The chemical problem at this site on the Branchiostoma N-acetyltransferase domain-containing protein was one of mixed surfaces. Strands and loops placed aromatic and aliphatic side chains among charged groups and backbone amides, so a minibinder had to cover greasy patches without stranding polar atoms away from water.

Target sequence: MQASNVPQLIIREVERNNRNRRTFVQVSRDTCGENFSPGEDNRIFFGYQHTHPHEQPHTKQPIAVASVLPALPEDTHPSSNFRSRHYHMLTFLFVKRDFQQMGYGRHMTEHVQRVMTSSLPRPIRVQSAAKAVHFFEKLGYTAVGEPIECVCAGTFLFRTLQNMEKQVSS

Starting binder, 70 residues: MVTVRARGRRVPIDETIDRDILEKIVEQLTYFFGDDRDVRRIKELYLQSPNSDEAYREMIRILREFLARR

The two are predicted to dock like this:
């Protein structure tokens, strides 16, 4: 058995409560300067570092967060709009700036992917910022359709979003 | 006047807005602000609007107010 050289997080699913939403927002602000918070019905995951065994418990903060809107079993027809929930939607994925490009985003995404597809084997979709498309491609996501203009420009710093999808392995 | 950027220009938010642009706005608001009470109302009215001019007008009014305060 070989020791992995890939950085590992302790990943926990957390309840959607006011404290956890504030923590999510703090990571969002650190990452992209916006106060994004997961919507109702999203499942929320926090990723913690291993490297601080002597940290006091009350000061522990996640370095990565993710949220996913689960697919619904009854929505069997594929649809790309908000009228149907056929796909799992990875709605947010943030890694604090100081911890980026260290494999943590991959670890978070792969974990969430395993959890969601084991419960309901449906494809996962994401609306990726242009700069993150390569990251998701390396994880087996492929572009679906043309890039979408980010029409709420005053709310987001992104010009376009690319729908991307990862299939469930059969 | 409340506008959004679309197709490389500013587009006014009023009852004459291109329906494809409007749908993209509602989808993105729902995606990023789906927890917001006004956004949930906008989505509900948008889904009713093919069958109700009153729902359409109300949706546009709330949407304008939401975007103006952002």
């Amino acid at each position: 058995m070989q020791a992995s050289n890939v950085p590992q997080l302790i990943i926990r699913e957390v309840e959607r409560n006011n404290r956890n939403r504030r923590t999510f927002v703090q990571v969002s602000r650190d990452t992209c300067g916006e106060n994004f918070s997961p919507g109702e019905d999203n499942r929320i995951f926090f990723g913690y570092q291993h490297t601080h065994p002597h940290e006091q418990p009350h000061t522990k903060q996640p370095i990565a967060v993710a949220s996913v809107l689960p697919a619904l079993p009854e929505d069997t027809h594929p649809s790309s709009n908000f009228r149907s929930r056929h796909y799992h939607m990875l709605t947010f994925l943030f890694v604090k700036r100081d911890f980026q490009q260290m494999g943590y985003g991959r670890h978070m995404t792969e974990h969430v992917q395993r959890v969601m597809t084991s419960s309901l084997p449906r494809p996962i979709r994401v609306q990726s910022a242009a700069k993150a498309v390569h990251f998701f491609e390396k994880l087996g996501y492929t572009a679906v359709g043309e890039p979408i203009e980010c029409v709420c420009a005053g709310t987001f710093l992104f010009r376009t979003l690319q729908n991307m999808e990862k299939q469930v392995s059969s | 006047m409340v506008t959004v950027r679309a197709r490389g220009r500013r587009v006014p938010i009023d009852e004459t807005i291109d329906r494809d642009i409007l749908e993209k706005i509602v989808e993105q608001l729902t995606y990023f602000f789906g927890d917001d009470r006004d956004v949930r109302r906008i989505k509900e009215l948008y889904l009713q609007s093919p069958n109700s001019d009153e729902a359409y007008r109300e949706m546009i009014r709330i949407l304008r107010e939401f975007l103006a305060r952002r």

Every structure here was modelled, and every statement about binding rests on calculation rather than experiment.

At the start, the binder's first helix lay across the site, with its V26 and E27 against target F82 and its F32 among target F36, F92, F156 and L161. The binder's first strand paired with the backbone of target V151, and its second helix also leaned on F82. Each round mutated the best design so far, called the reference, and was compared with it. Mutated residues always belong to the binder, and the partners they contact belong to the target.

Round 1 introduced K24Q and Y31R, and predicted affinity increased. In the first helix, K24 had rested on I148, whereas Q24 hydrogen-bonded to the E149 backbone and lay against V151. Y31 had covered M89, T91 and Q127 while bonding to the backbones of L90 and Q127; R31 bonded to those of T91 and Q127. Amide and guanidinium groups are good partners for exposed backbone, which may explain the gain, though neither mutation was tested alone. Both were carried forward.

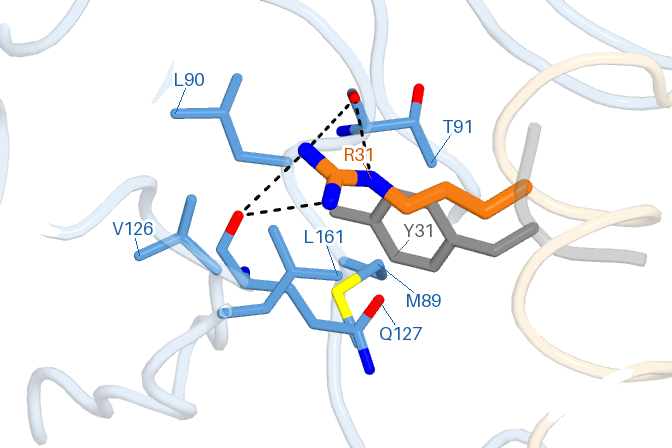
Y31R beside target M89, T91 and Q127, with the old side chain in gray, the new one in orange and target residues in blue. Only one of the repeated predictions is pictured each time, with dashes for its possible hydrogen bonds; the text follows the consensus of the predictions, so the two can differ.

Round 2 tried L29K with D35P, and predicted affinity decreased sharply. The variant had no reliable placement on the target. L29, in the first helix, had packed against C152, and D35, in the following loop, had formed salt bridges with R16 and R21. Putting a charge at a nonpolar contact and replacing the acid with a rigid proline could each have been costly.

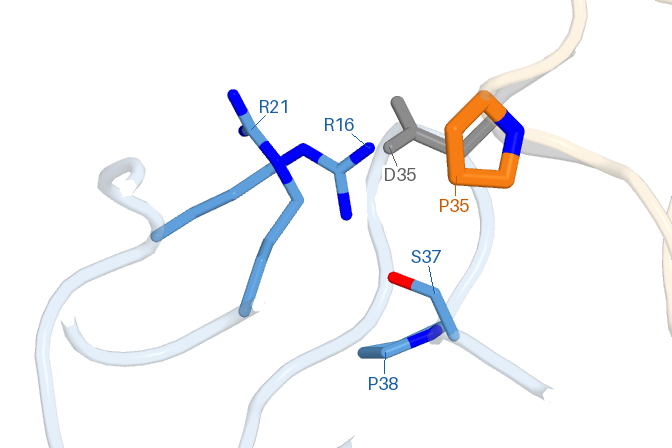
D35P with target R16, R21, S37 and P38.

With Q28W and G34L in round 3, there was a large decrease in predicted affinity, and the model could not settle on a binding mode. Q28 had reached from the first helix to the backbones of E149 and V151, an arrangement a bulky indole would struggle to copy. G34 had only grazed S37, G39 and E40, but its loop may have needed glycine's flexibility.

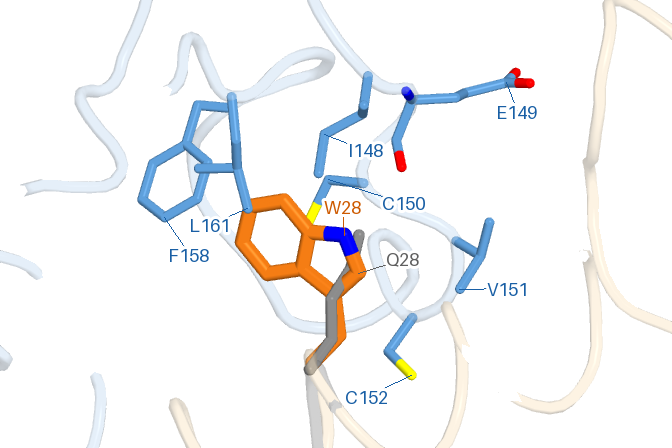
Q28W near target E149, C150 and V151, with the variant laid onto the earlier design's pose.

Round 4 paired G8H with K43M, and predicted affinity decreased steeply, leaving no trustworthy pose. G8 had sat in the loop between the binder's strands, hardly meeting E149, while K43 in the second helix had lain against F82. Those modest contacts did not explain the result, although losing a glycine could have strained the turn.

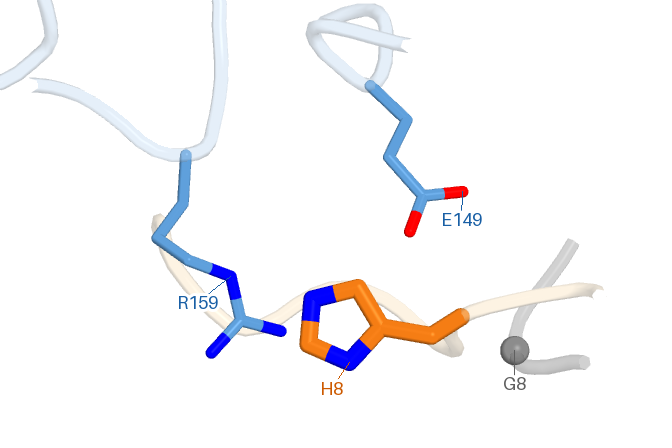
G8H near target E149 and R159, with the variant overlaid on the earlier pose.

R5E and F32Y, in round 5, decreased predicted affinity. In the first strand, R5 had been close to the like-charged R159; E5 avoided that repulsion and made backbone hydrogen bonds with E149 as the binder shifted. However, where F32 had nestled among F36, F92, F156, F158 and L161, Y32 packed only against F92 and C152. A hydroxyl may have been unwelcome in so nonpolar a pocket.

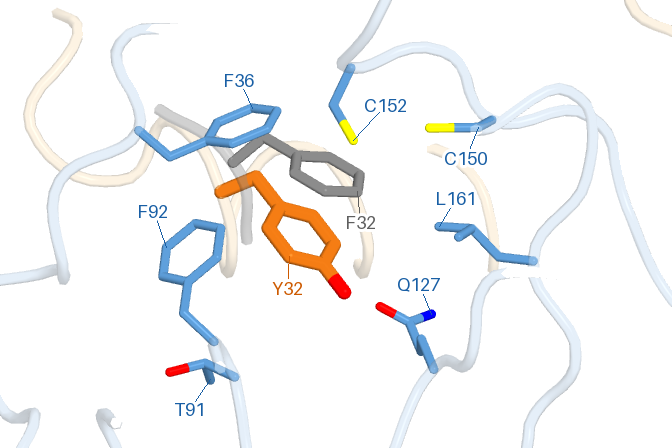
F32Y among target F36, F92, C152 and L161.

Predicted affinity decreased in round 6, which combined E27Y and L29A in the first helix. E27 had packed on F82, but Y27 lay against R83, M89 and Q127 in a shifted pose, and binder V26 lost F82 as well. A29 scarcely reached C152, which leucine had covered. The ring's new contacts apparently did not make up for these losses.

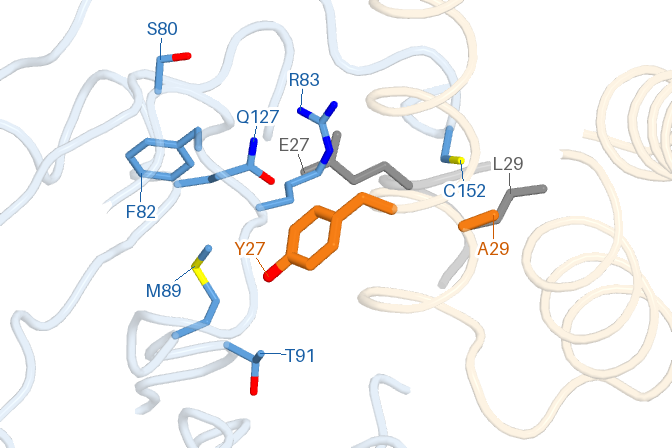
E27Y and L29A with target F82, R83, M89, Q127 and C152.

Round 7 brought R7G and E23K, and predicted affinity increased greatly. In the loop after the first strand, R7 had bonded through its backbone to E149; G7 instead paired backbone to backbone with P147. In the first helix, E23 had simply rested on F82, while K23 hydrogen-bonded to the backbones of S79, N81 and S84. Lysine's ammonium group can donate to several carbonyls at once, which a carboxylate cannot do. The binder shifted, with its R5 now pairing with E149, so the gain may have reflected the whole new fit. This design became the reference.

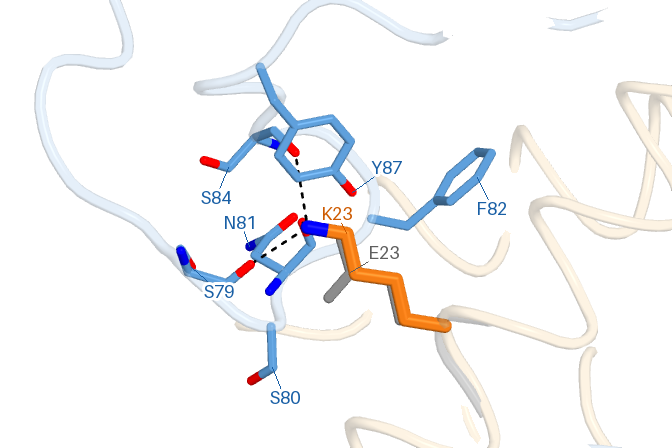
E23K with target S79, N81, F82 and S84, the old binder laid onto the new pose.

Round 8 restored two starting residues through K23E and Q24K, and predicted affinity decreased. E23 gave up the loop hydrogen bonds and returned to F82. Q24, which in the reference bonded through its backbone to Q127 and touched N163, became a lysine lying on I148 and V151. The pose moved, and binder R5 lost its bonds to E149. Since G7 was still present, that glycine alone was evidently not enough to hold the arrangement.

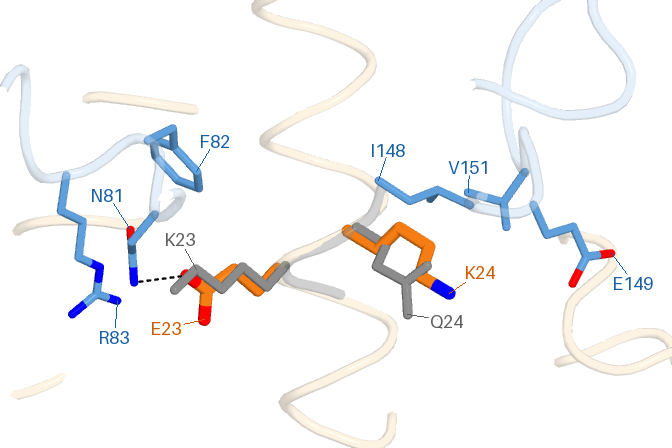
K23E and Q24K with target F82, I148 and V151, the old binder superposed on the new pose.

Two aromatics were trimmed in round 9 by F33V and Y46S, and predicted affinity increased. F33, just past the first helix, had packed on C152, which V33 only brushed. In the second helix, S46 kept contact with F82 but lost tyrosine's hydrogen bond to its backbone. Meanwhile binder M59 gained contact with F82, and binder V4 with V151. Removing bulk may have let these neighbours settle closer, since the mutated residues themselves gained nothing obvious. Both mutations joined the reference.

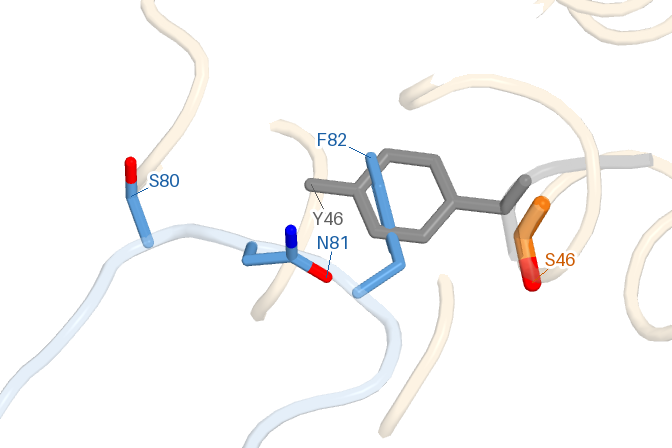
Y46S beside target S80, N81 and F82.

G7A and R70F followed in round 10, with a decrease in predicted affinity. A7 preserved the backbone bond to P147 and added packing on E146, but binder R9 lost its salt bridge to that same glutamate. At the C-terminus, R70 had paired with E149 and lain on V151, whereas F70 found no lasting partner. Losing ion pairs along this acidic stretch was a plausible cause.

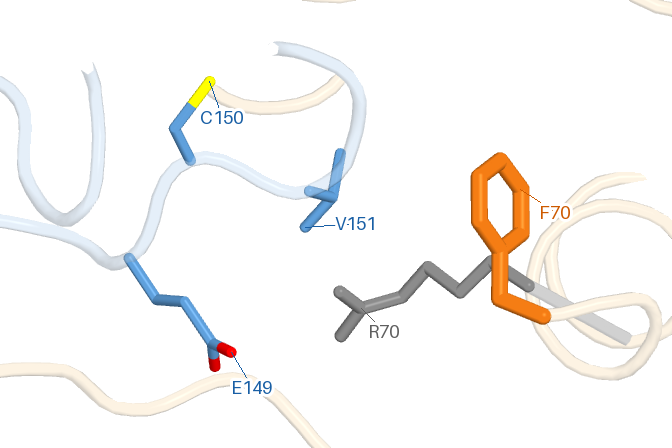
R70F near target E149, C150 and V151.

In round 11, V4N and F32R decreased predicted affinity. V4 had packed from the first strand onto E149 and V151, and the polar N4 held no stable contact. F32 had occupied the pocket of F36, F92, C152 and L161; R32 instead formed a salt bridge with target E34 and touched F156, in a different pose. Both mutations traded nonpolar packing for groups that are costly to bury.

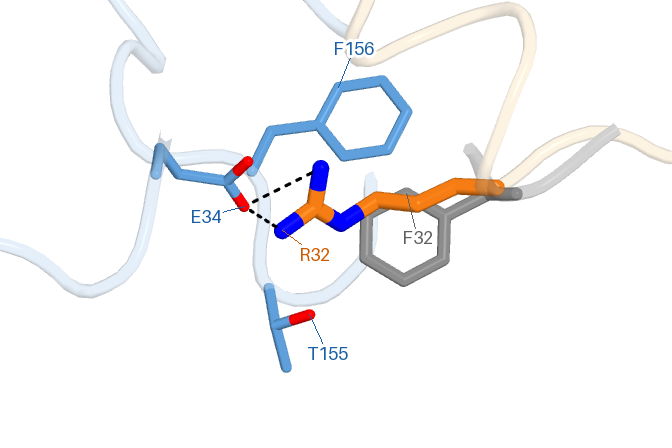
F32R with target E34, T155 and F156, the old binder laid onto the new pose.

Round 12 tested L29V and R31Y, and predicted affinity decreased. Position 29 was by then peripheral, with leucine skimming V151 and C152 and valine skimming only V151. The larger change was at 31, where arginine had bonded to the backbones of T91 and Q127 and to the Q127 side chain, while packing on T91 and F92. Y31 replaced all that with a contact to L69, and binder V4 lost its packing too.

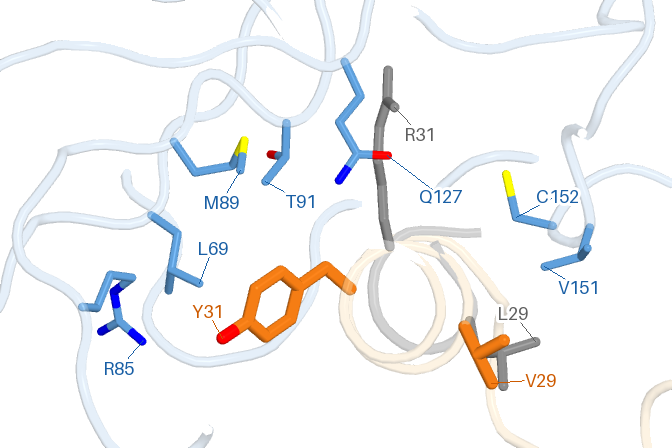
R31Y and L29V with target L69, T91, Q127, V151 and C152.

A large decrease in predicted affinity came with L22Y and F32A in round 13. Y22, in the first helix, packed on F82 just as leucine had, although binder V26 lost that contact. A32 still touched F36 and C152 but no longer reached F92 or L161. An underfilled pocket seemed the likelier cause, though the tyrosine may have contributed.

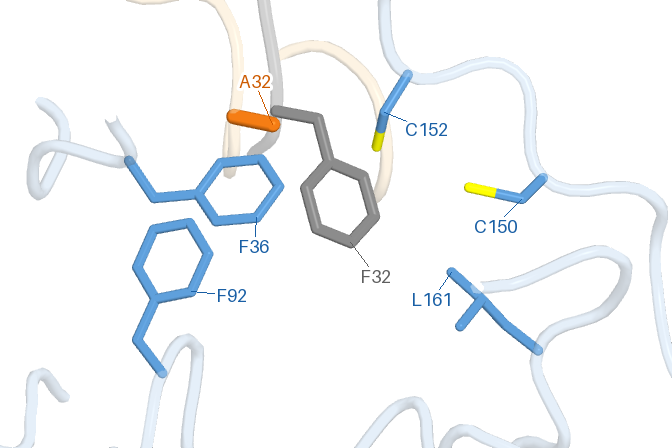
F32A among target F36, F92, C152 and L161.

Round 14 combined E27D and F32W, and predicted affinity decreased. E27 had hydrogen-bonded to Y87 and packed on M89; one methylene shorter, D27 lost the bond and only grazed M89 and Q127. W32 retained just C152, suggesting that the indole did not fit where the phenyl ring had. Binder K23 also lost its bonds to S79 and N81, so even these conservative substitutions disturbed the wider interface.

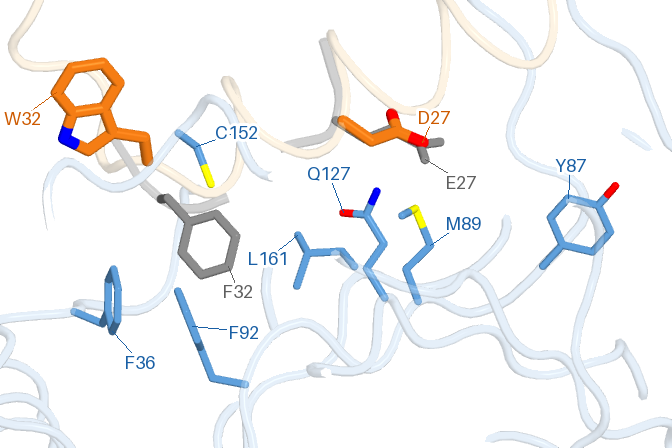
F32W and E27D with target F36, Y87, M89, F92 and C152.

When round 15 made R31Y and P50T, predicted affinity decreased. P50, in the loop after the second helix, had packed on N81, and T50 hydrogen-bonded to it. Y31 again exchanged arginine's bonds to T91 and Q127 for contact with L69. The same rearrangement had appeared in round 12 with a different companion mutation, which pointed toward the loss of R31 as the shared cause.

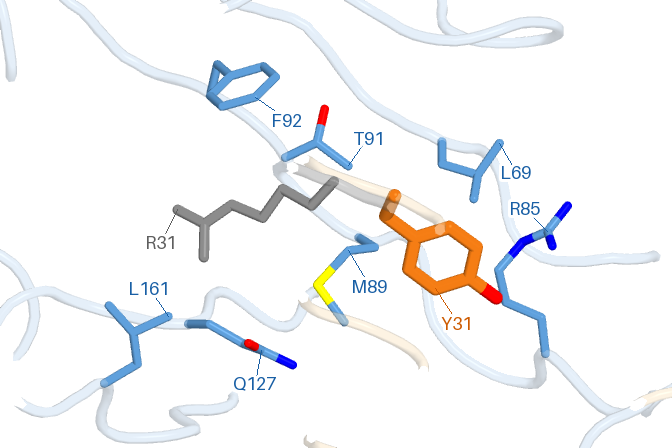
R31Y with target L69, T91, F92 and Q127.

For V4K and R9Q in round 16, predicted affinity decreased drastically, and no dependable pose emerged. Lysine replaced the compact valine that had sat on E149 and V151, while glutamine removed the charge with which R9, in the second strand, had paired with E146. Altering both strands together may have undone their hold on that stretch of the target.

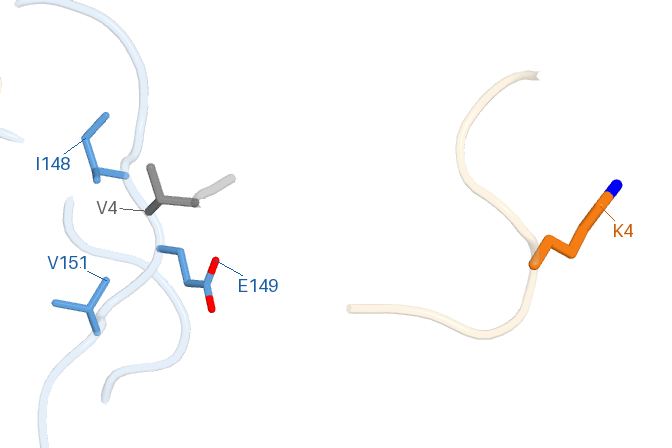
V4K near target I148, E149 and V151, with the variant placed on the earlier design's pose.

Round 17 made R5W and L67A, which decreased predicted affinity. W5 kept the backbone hydrogen bonds to E149, as expected for bonds that need no particular side chain, and added packing there. However, A67 in the third helix lost leucine's contact with V151, and binder R9 lost its salt bridge to E146. Less cover on V151 and less positive charge near the glutamates could both have mattered.

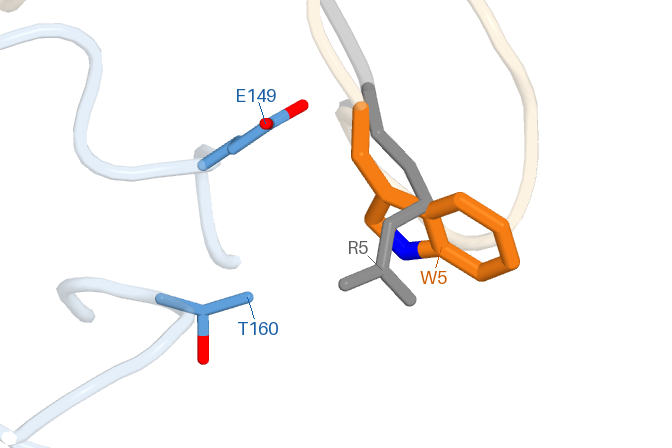
R5W beside target E149 and T160.

With S46A and M59W in round 18, predicted affinity decreased. A46 stayed on F82 and added a backbone hydrogen bond to R83, and W59 in the third helix packed on F82 as methionine had. These local contacts did not account for the outcome. Elsewhere, binder P50 lost N81 and binder R70 lost E149 and V151, perhaps because the larger ring disturbed the binder's helices.

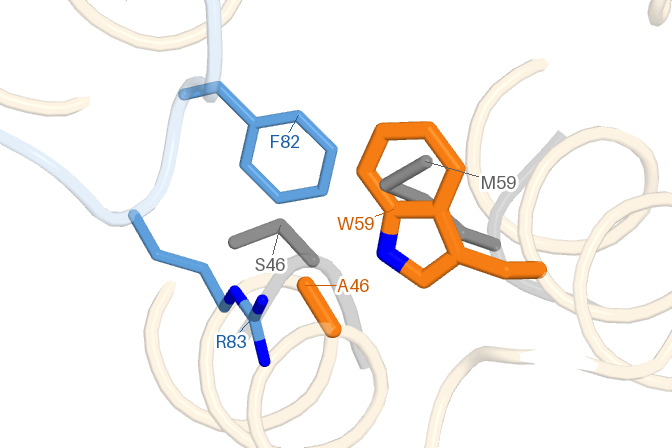
S46A and M59W with target F82 and R83, the old binder overlaid on the new pose.

The best design overall was the one from round 9, carrying R7G, E23K, K24Q, Y31R, F33V and Y46S. Its predicted affinity was far above that of the start, and its interface was modelled with confidence.

Final binder: MVTVRAGGRRVPIDETIDRDILKQIVEQLTRFVGDDRDVRRIKELSLQSPNSDEAYREMIRILREFLARR

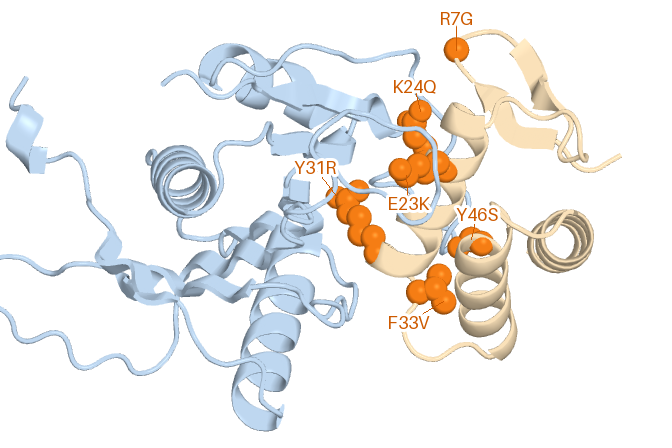
The whole final complex, with the target in pale blue, the binder in pale orange and side chains that differ from the start as orange spheres.

Because mutations came in pairs, preferences at single positions remained inferences. The predictions favored a first helix that offered hydrogen-bond donors to exposed target backbone: lysine at binder position 23 for the S79 to S84 loop, glutamine at 28 for E149 and V151, and arginine at 31 for T91 and Q127. Glutamine at 24 and a glutamate at 27, long enough to reach Y87, completed this polar set. At 32 they favored phenylalanine in the pocket of target F36, F92, C152 and L161; every variant with a smaller, larger or more polar residue there had lower predicted affinity.

Target F82 was best covered by binder L22, V26 and M59, with a small serine at 46. Along target E146 to V151, the predictions favored backbone pairing through binder positions 5 and 7, with glycine at 7, nonpolar V4 and L67 against V151, and arginines at 9, 10 and 70 facing the glutamates. They disfavored an acid at 23, tyrosine at 31 and polar residues at 4, and they gave reason for caution about adding bulk at 28 or replacing the loop glycines at 8 and 34.